Scientist: What surface does this 70-residue minibinder cover? Its target is the (S)-ureidoglycine aminohydrolase cupin domain-containing protein from Psilocybe cubensis.

The target sequence is: MPFHVAKEQYIQSPHEYLPKAFNHPTVEHHDPPKGKESYLLPAVLDVQNGAEMTATYPGPCIYYVTEGEIEYEDRKNPGNTTVLREGGILHVEEGSLIRWTCKSPNGVKGFAVAHVPVSITSVDDFVALEQ

The starting binder is: NKLSKEEKKLKRKIVIALKAILRKLRLAIRQVRHDYEDGEIDEETFEKEHEKLEKLVKEFRALFYYVLRQ

Modelled complex:
Amino acid sequence: MPFHVAKEQYIQSPHEYLPKAFNHPTVEHHDPPKGKESYLLPAVLDVQNGAEMTATYPGPCIYYVTEGEIEYEDRKNPGNTTVLREGGILHVEEGSLIRWTCKSPNGVKGFAVAHVPVSITSVDDFVALEQ
Amino acid sequence: NKLSKEEKKLKRKIVIALKAILRKLRLAIRQVRHDYEDGEIDEETFEKEHEKLEKLVKEFRALFYYVLRQ
């Protein structure tokens, strides 16, 4: 059964209150069907200039950039920073550890979807604390 | 404003606790929606409880990211 989330239903991300936050609104009204072990978790990217975040991935994730650009570094293979540009698609495998840095003056916007266990309720669960 | 070693340990504990609180709140929202779908609660009750929980999620999410940035 299809489930539609209008833009108005997810625009109220708390990130709007935090300057230079990594703004990664999760679709707040999307729940997995009862009895499932995993589901697709969508997210809208709206990341401000200066934001940084390290993410761990409990499932595979696909990103699509619609505006701007953002840098990423695979922390398991450090030393290589790559720019994900407008129109770009990135596949991130489960278990990855990725450092995101937005240096674009106007930030980056895009879309992401991850396939995760039902115990994962939001992309906030992806946030990793590095030493 | 660099954090001391002890402050970094406290920050980590607080962030872990906030993640746990947010997860519990979101699981509660999921349960309220399932209860409504199963006919256990009516639409008025669903909307009231859902709005209350969503407000808490917003507040704790803002705190979570504030602490994370410190």

Colleague: Its two helices lie across several loops and a short helical stretch, a surface mixing charged and hydrophobic side chains. Every structure and effect on binding here is computed, and none is measured.

Scientist: What about editing the binder from R to H at position 33, H to E at 34 and Y to R at 66?

Colleague: R33 forms a salt bridge with target D31, H34 rests against target K34, and Y66 grazes target L18. Predicted binding is reduced. H33 hardly reaches D31, so the lost charge pair is a likely cause, though it isn't isolated.

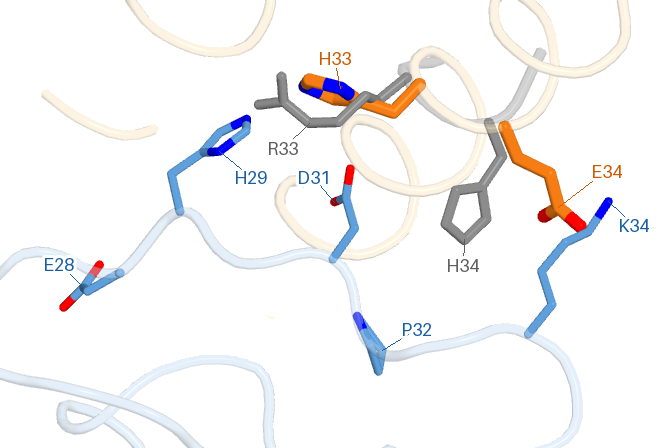
R to H at position 33 and H to E at 34 near target D31 and K34, with old side chains gray, new ones orange and target residues blue. Here and below, any dashes link polar atoms that lie close in one sampled model; some don't hold up in repeat predictions, and the text doesn't count them.

Scientist: And Y to L at position 65?

Colleague: Y65 hydrogen-bonds to target D124 and contacts target V127. Predicted binding is essentially unchanged, so the parent stays. Leucine meets target A21 instead, and new hydrogen bonds elsewhere may offset the loss.

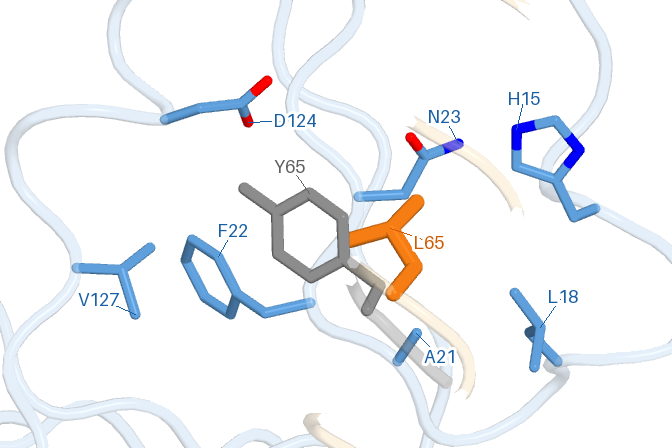
Y to L at position 65, with target A21, D124 and V127.

Scientist: How about R to Y at position 26, R to W at 30, R to H at 61 and L to F at 68?

Colleague: R26 and R61 pair with target D124, R30 lies against target D31 and P32, and L68 contacts target V127. Predicted affinity is far lower. The variant has no reliable placement, but stripping arginines from an acidic surface plausibly contributes.

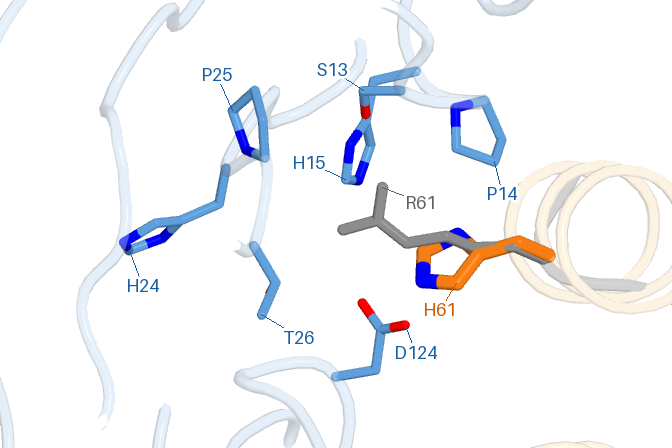
R to H at position 61, overlaid on the parent's pose near target H24 and D124.

Scientist: Take L to R at position 27, R to M at 33, R to L at 61 and F to Y at 64.

Colleague: The old residues meet target T121, D31, D124 and V127, respectively. The combination is computed to be highly unfavorable. Its docking is too uncertain to read, although losing salt bridges to the aspartates may matter.

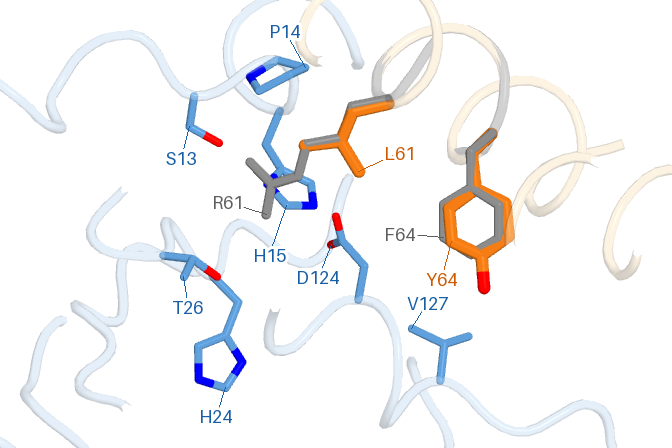
R to L at position 61 and F to Y at 64, overlaid on the parent's pose near target D124 and V127.

Scientist: What does H to Y at position 34 do?

Colleague: H34 contacts target K34. Predicted binding is improved, and this variant becomes the parent. Tyrosine keeps that contact, adds target D31 and hydrogen-bonds to the backbone of target P32. Its longer, hydroxyl-tipped ring probably spans this loop better. Binder R30 also gains a salt bridge to D31.

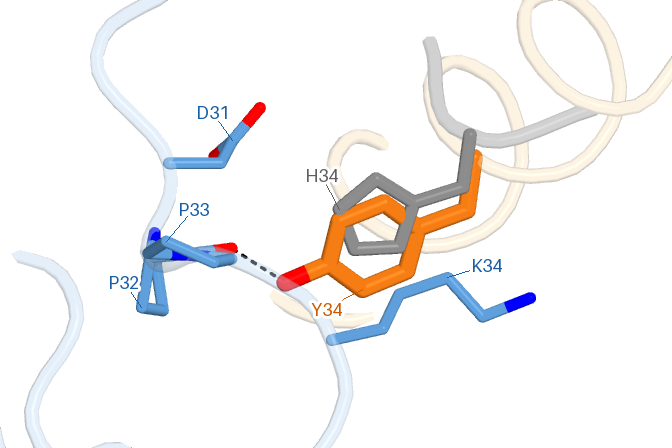
H to Y at position 34, with target D31, P32 and K34.

Scientist: What about R to F at position 12, I to E at 16, and Y to F at both 36 and 65?

Colleague: R12 hydrogen-bonds to the backbone of target L129, and Y65 to target D124. I16 and Y36 have no lasting contacts. Predicted affinity is higher, so all four edits carry forward. F12 lies against target L129 and Q131, F65 meets target L18, and E16 brushes target V127. Rings covering leucines may explain the gain, but no edit can be credited alone.

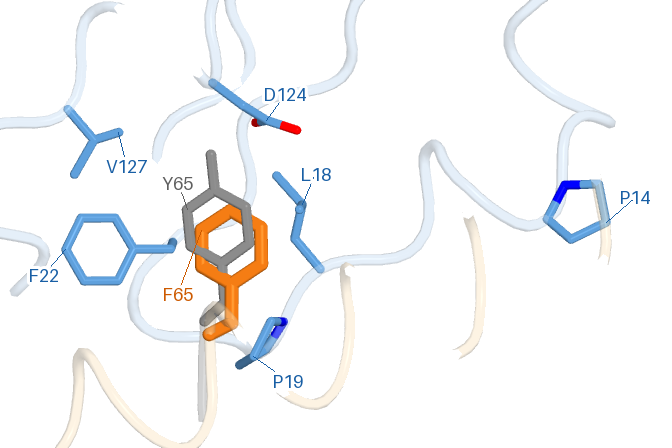
Y to F at position 65, with target L18, D124 and V127.

Scientist: Then V to A at position 15, R to A at 61 and L to V at 68?

Colleague: V15 contacts target L129, R61 pairs with target D124, and L68 contacts target V127. These edits are predicted to destabilize the complex greatly. A15 still reaches L129, but A61 meets target P14 instead of D124, and V68 only skims V127. The shorter side chains probably sacrifice both charge pairing and packing.

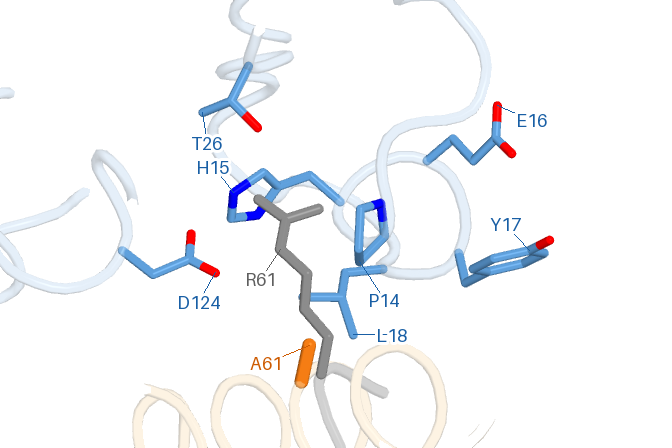
R to A at position 61, with target P14 and D124.

Scientist: And K to R at position 48?

Colleague: K48 makes no consistent target contact. Predicted binding is about the same, and the parent is kept. Arginine finds no partner either, as might be expected for a like-charged swap away from the interface.

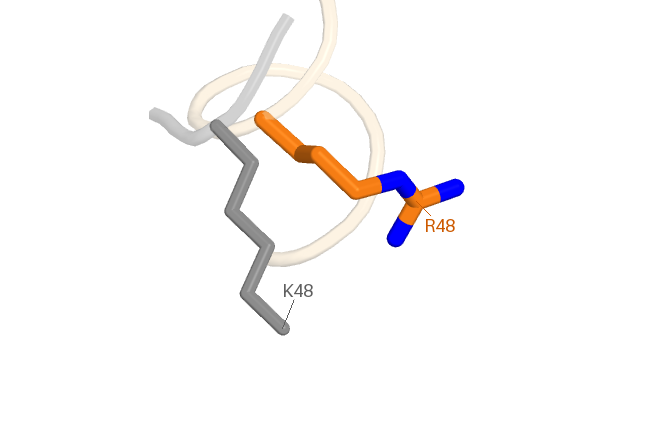
K to R at position 48, with no target residue close enough to draw.

Scientist: What happens with L to F at position 22?

Colleague: L22 only grazes target D124. Predicted binding is sharply reduced. Phenylalanine presses against D124, while binder R33 loses contact with target H29. A rigid, bulky ring may crowd an aspartate that needs polar partners, so more contact need not help.

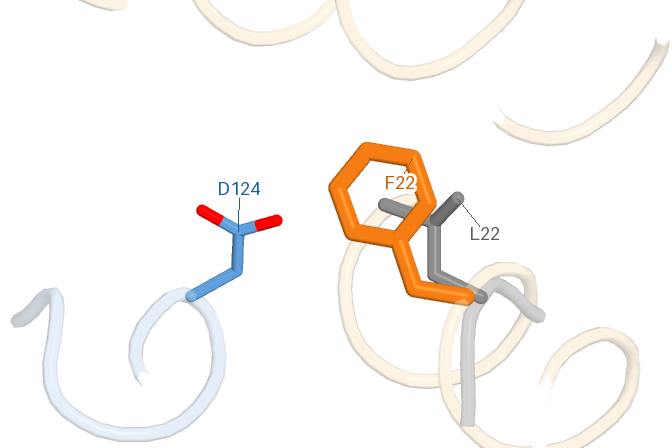
L to F at position 22, beside target D124.

Scientist: Consider R to Q at position 23, K to S at 58, L to F at 68 and R to L at 69.

Colleague: R23 forms a salt bridge with target D125 and L68 contacts target V127, while K58 and R69 lack steady partners. The set is computed to be unfavorable. Q23 hydrogen-bonds to the backbone of target S119, and F68 covers target V127 and L129. Those gains may not repay the lost salt bridge.

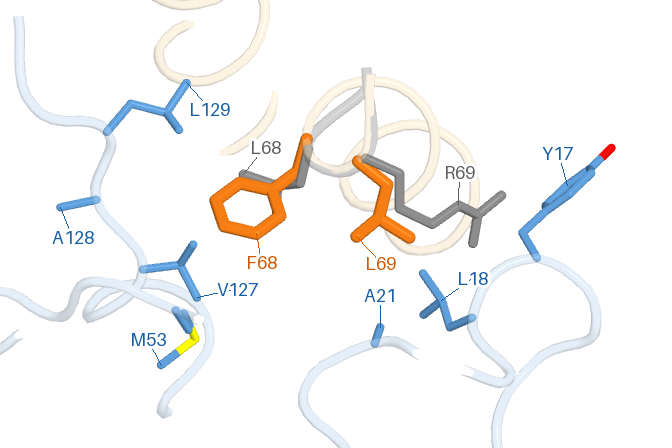
L to F at position 68 and R to L at 69, with target Y17, V127 and L129.

Scientist: How about R to K at position 33, Y to E at 34 and R to F at 61?

Colleague: R33 and Y34 engage the loop around target D31, and R61 pairs with target D124. Predicted affinity is much lower. No dependable arrangement emerges. Putting an acid near D31 while removing a positive charge near D124 could weaken both patches.

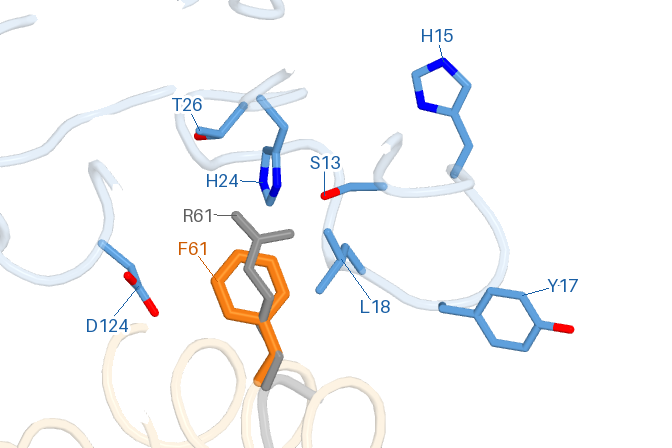
R to F at position 61, with target H24, T26 and D124.

Scientist: And just R to K at position 61?

Colleague: R61 both packs against target D124 and pairs with its charge. Predicted binding is reduced. Lysine scarcely reaches D124, which suggests that positive charge alone is insufficient. Arginine's longer reach and broad, hydrogen-bonding tip probably suit this carboxylate.

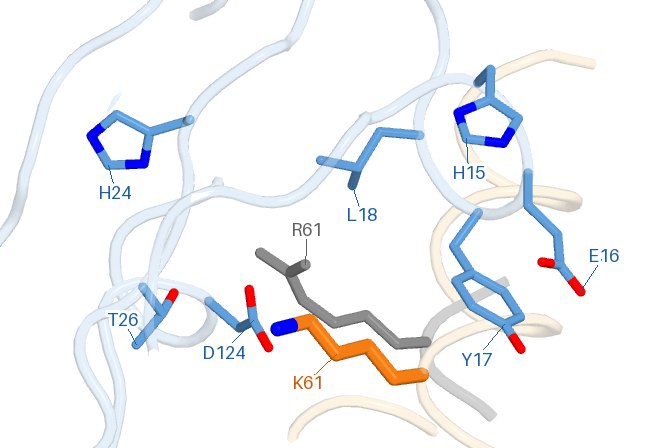
R to K at position 61, with target H24, T26 and D124.

Scientist: What of K to R at position 11, R to F at 33, K to L at 58 and R to Y at 61?

Colleague: K11 contacts target L129, R33 and R61 pair with target D31 and D124, and K58 has no steady partner. The variant is computed to be strongly unfavorable. The binder shifts, bringing F33 to target A6, E8 and Q9, and L58 to target P14, Y17 and L18. Y61 hydrogen-bonds to D124, but the missing salt bridges may have held the original alignment.

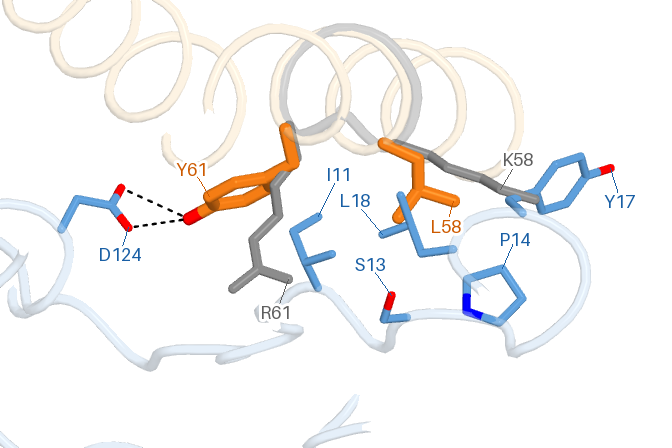
R to Y at position 61 and K to L at 58 near target P14, Y17, L18 and D124, with the parent overlaid on the new pose.

Scientist: And E to G at position 51?

Colleague: E51 has no persistent contact with the target. Predicted binding is effectively unchanged, so glutamate stays. Glycine makes none either, suggesting this site contributes little to recognition.

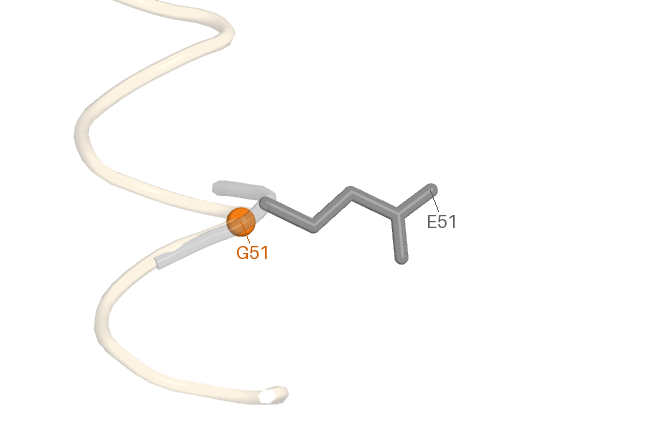
E to G at position 51, with no target residue near enough to show.

Scientist: What about A to E at position 17, L to M at 22 and F to K at 60?

Colleague: L22 brushes target D124, and the others have no regular contacts. Together the edits are predicted to stabilize the complex, making this the parent. M22 still only brushes D124, and E17 and K60 find no partners, so these contacts don't explain the gain.

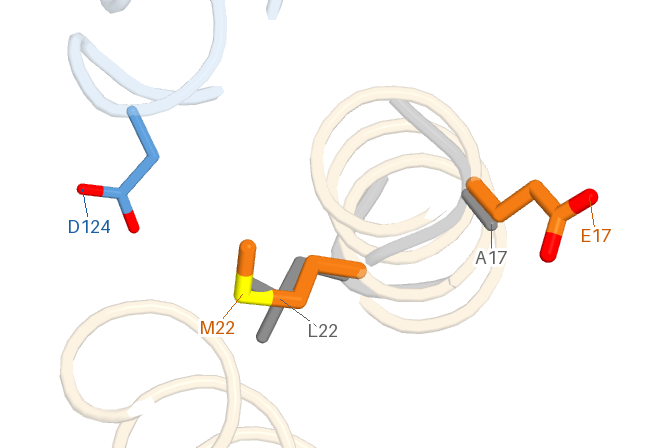
L to M at position 22 and A to E at 17, with target D124.

Scientist: Then K to I at position 11, R to Y at 30 and R to E at 69?

Colleague: K11 contacts target L129. R30 pairs with target D31 and hydrogen-bonds to the backbone of target V118, while R69 now bonds to that of target Y17. Predicted binding is greatly reduced. Y30 keeps some packing and bonds to the backbone of target T121, but has no salt bridge. I11 and E69 make only glancing contacts, so the damage may be spread over several patches.

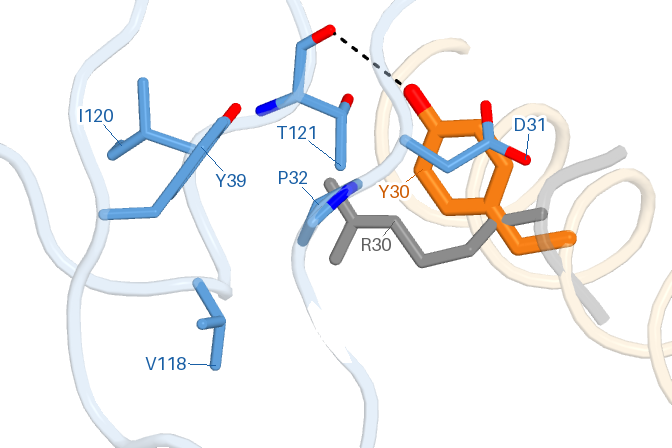
R to Y at position 30, with target D31, P32, V118 and T121.

Scientist: What does R to E at position 26 do?

Colleague: R26 forms salt bridges with target E28 and D124 and lies along target T121 and S122. Predicted affinity is lower. Glutamate hydrogen-bonds to T121 but puts negative charge beside D124, probably replacing attraction with repulsion.

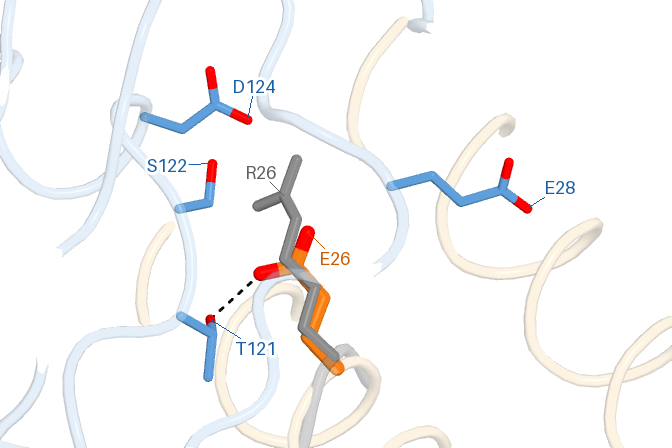
R to E at position 26, with target E28, T121, S122 and D124.

Scientist: And Y to W at position 34, F to H at 64 and R to V at 69?

Colleague: Y34 engages target D31, P32 and K34, F64 covers target D124 and V127, and R69 meets target Y17 and P19. The edits are predicted to destabilize the complex. W34 keeps the P32 backbone bond but loses D31, H64 loses D124, and V69 moves to target K20 and A21 without a hydrogen bond. Any of these losses could contribute.

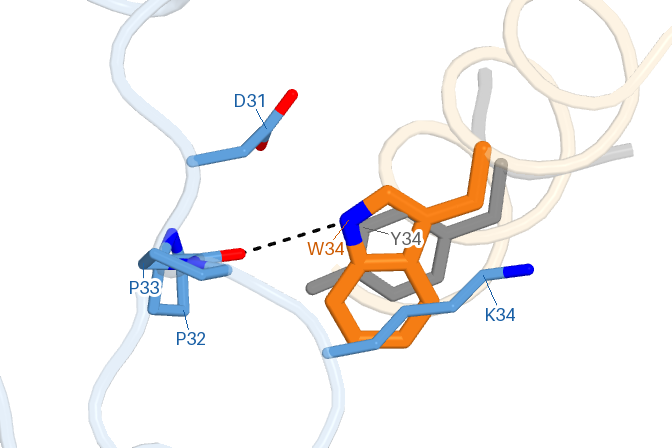
Y to W at position 34, with target D31, P32 and K34.

Scientist: Which design is best overall?

Colleague: The current parent, whose predicted binding is much improved over the start, with a confidently modelled interface. It carries Y34, then F12, E16, F36 and F65, then E17, M22 and K60.

Its sequence is: NKLSKEEKKLKFKIVEELKAIMRKLRLAIRQVRYDFEDGEIDEETFEKEHEKLEKLVKEKRALFFYVLRQ

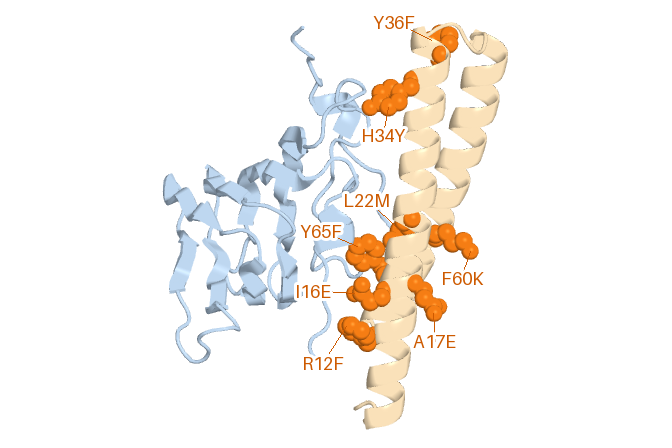
The final complex, with the target pale blue, the binder pale orange and side chains that differ from the start as orange spheres.

Scientist: So what does this target want from a binder?

Colleague: The predictions favor arginines facing its acids: binder R26 at target E28 and D124, R61 at target D124, R30 and R33 at target D31, and R23 at target D125. Single edits support positions 26 and 61, while the others rest on contacts and combined edits. They also favor tyrosine at binder position 34, reaching the backbone of target P32.

Around these, the modelled interface uses hydrophobic side chains, with binder F12, V15, F64 and L68 over target V127 and L129, and binder F65 on target L18. Binder K19 and R69 add hydrogen bonds to the target backbone. The predictions argue against an acid at binder position 26, phenylalanine at 22, even lysine at 61, and trading several interface arginines for uncharged residues.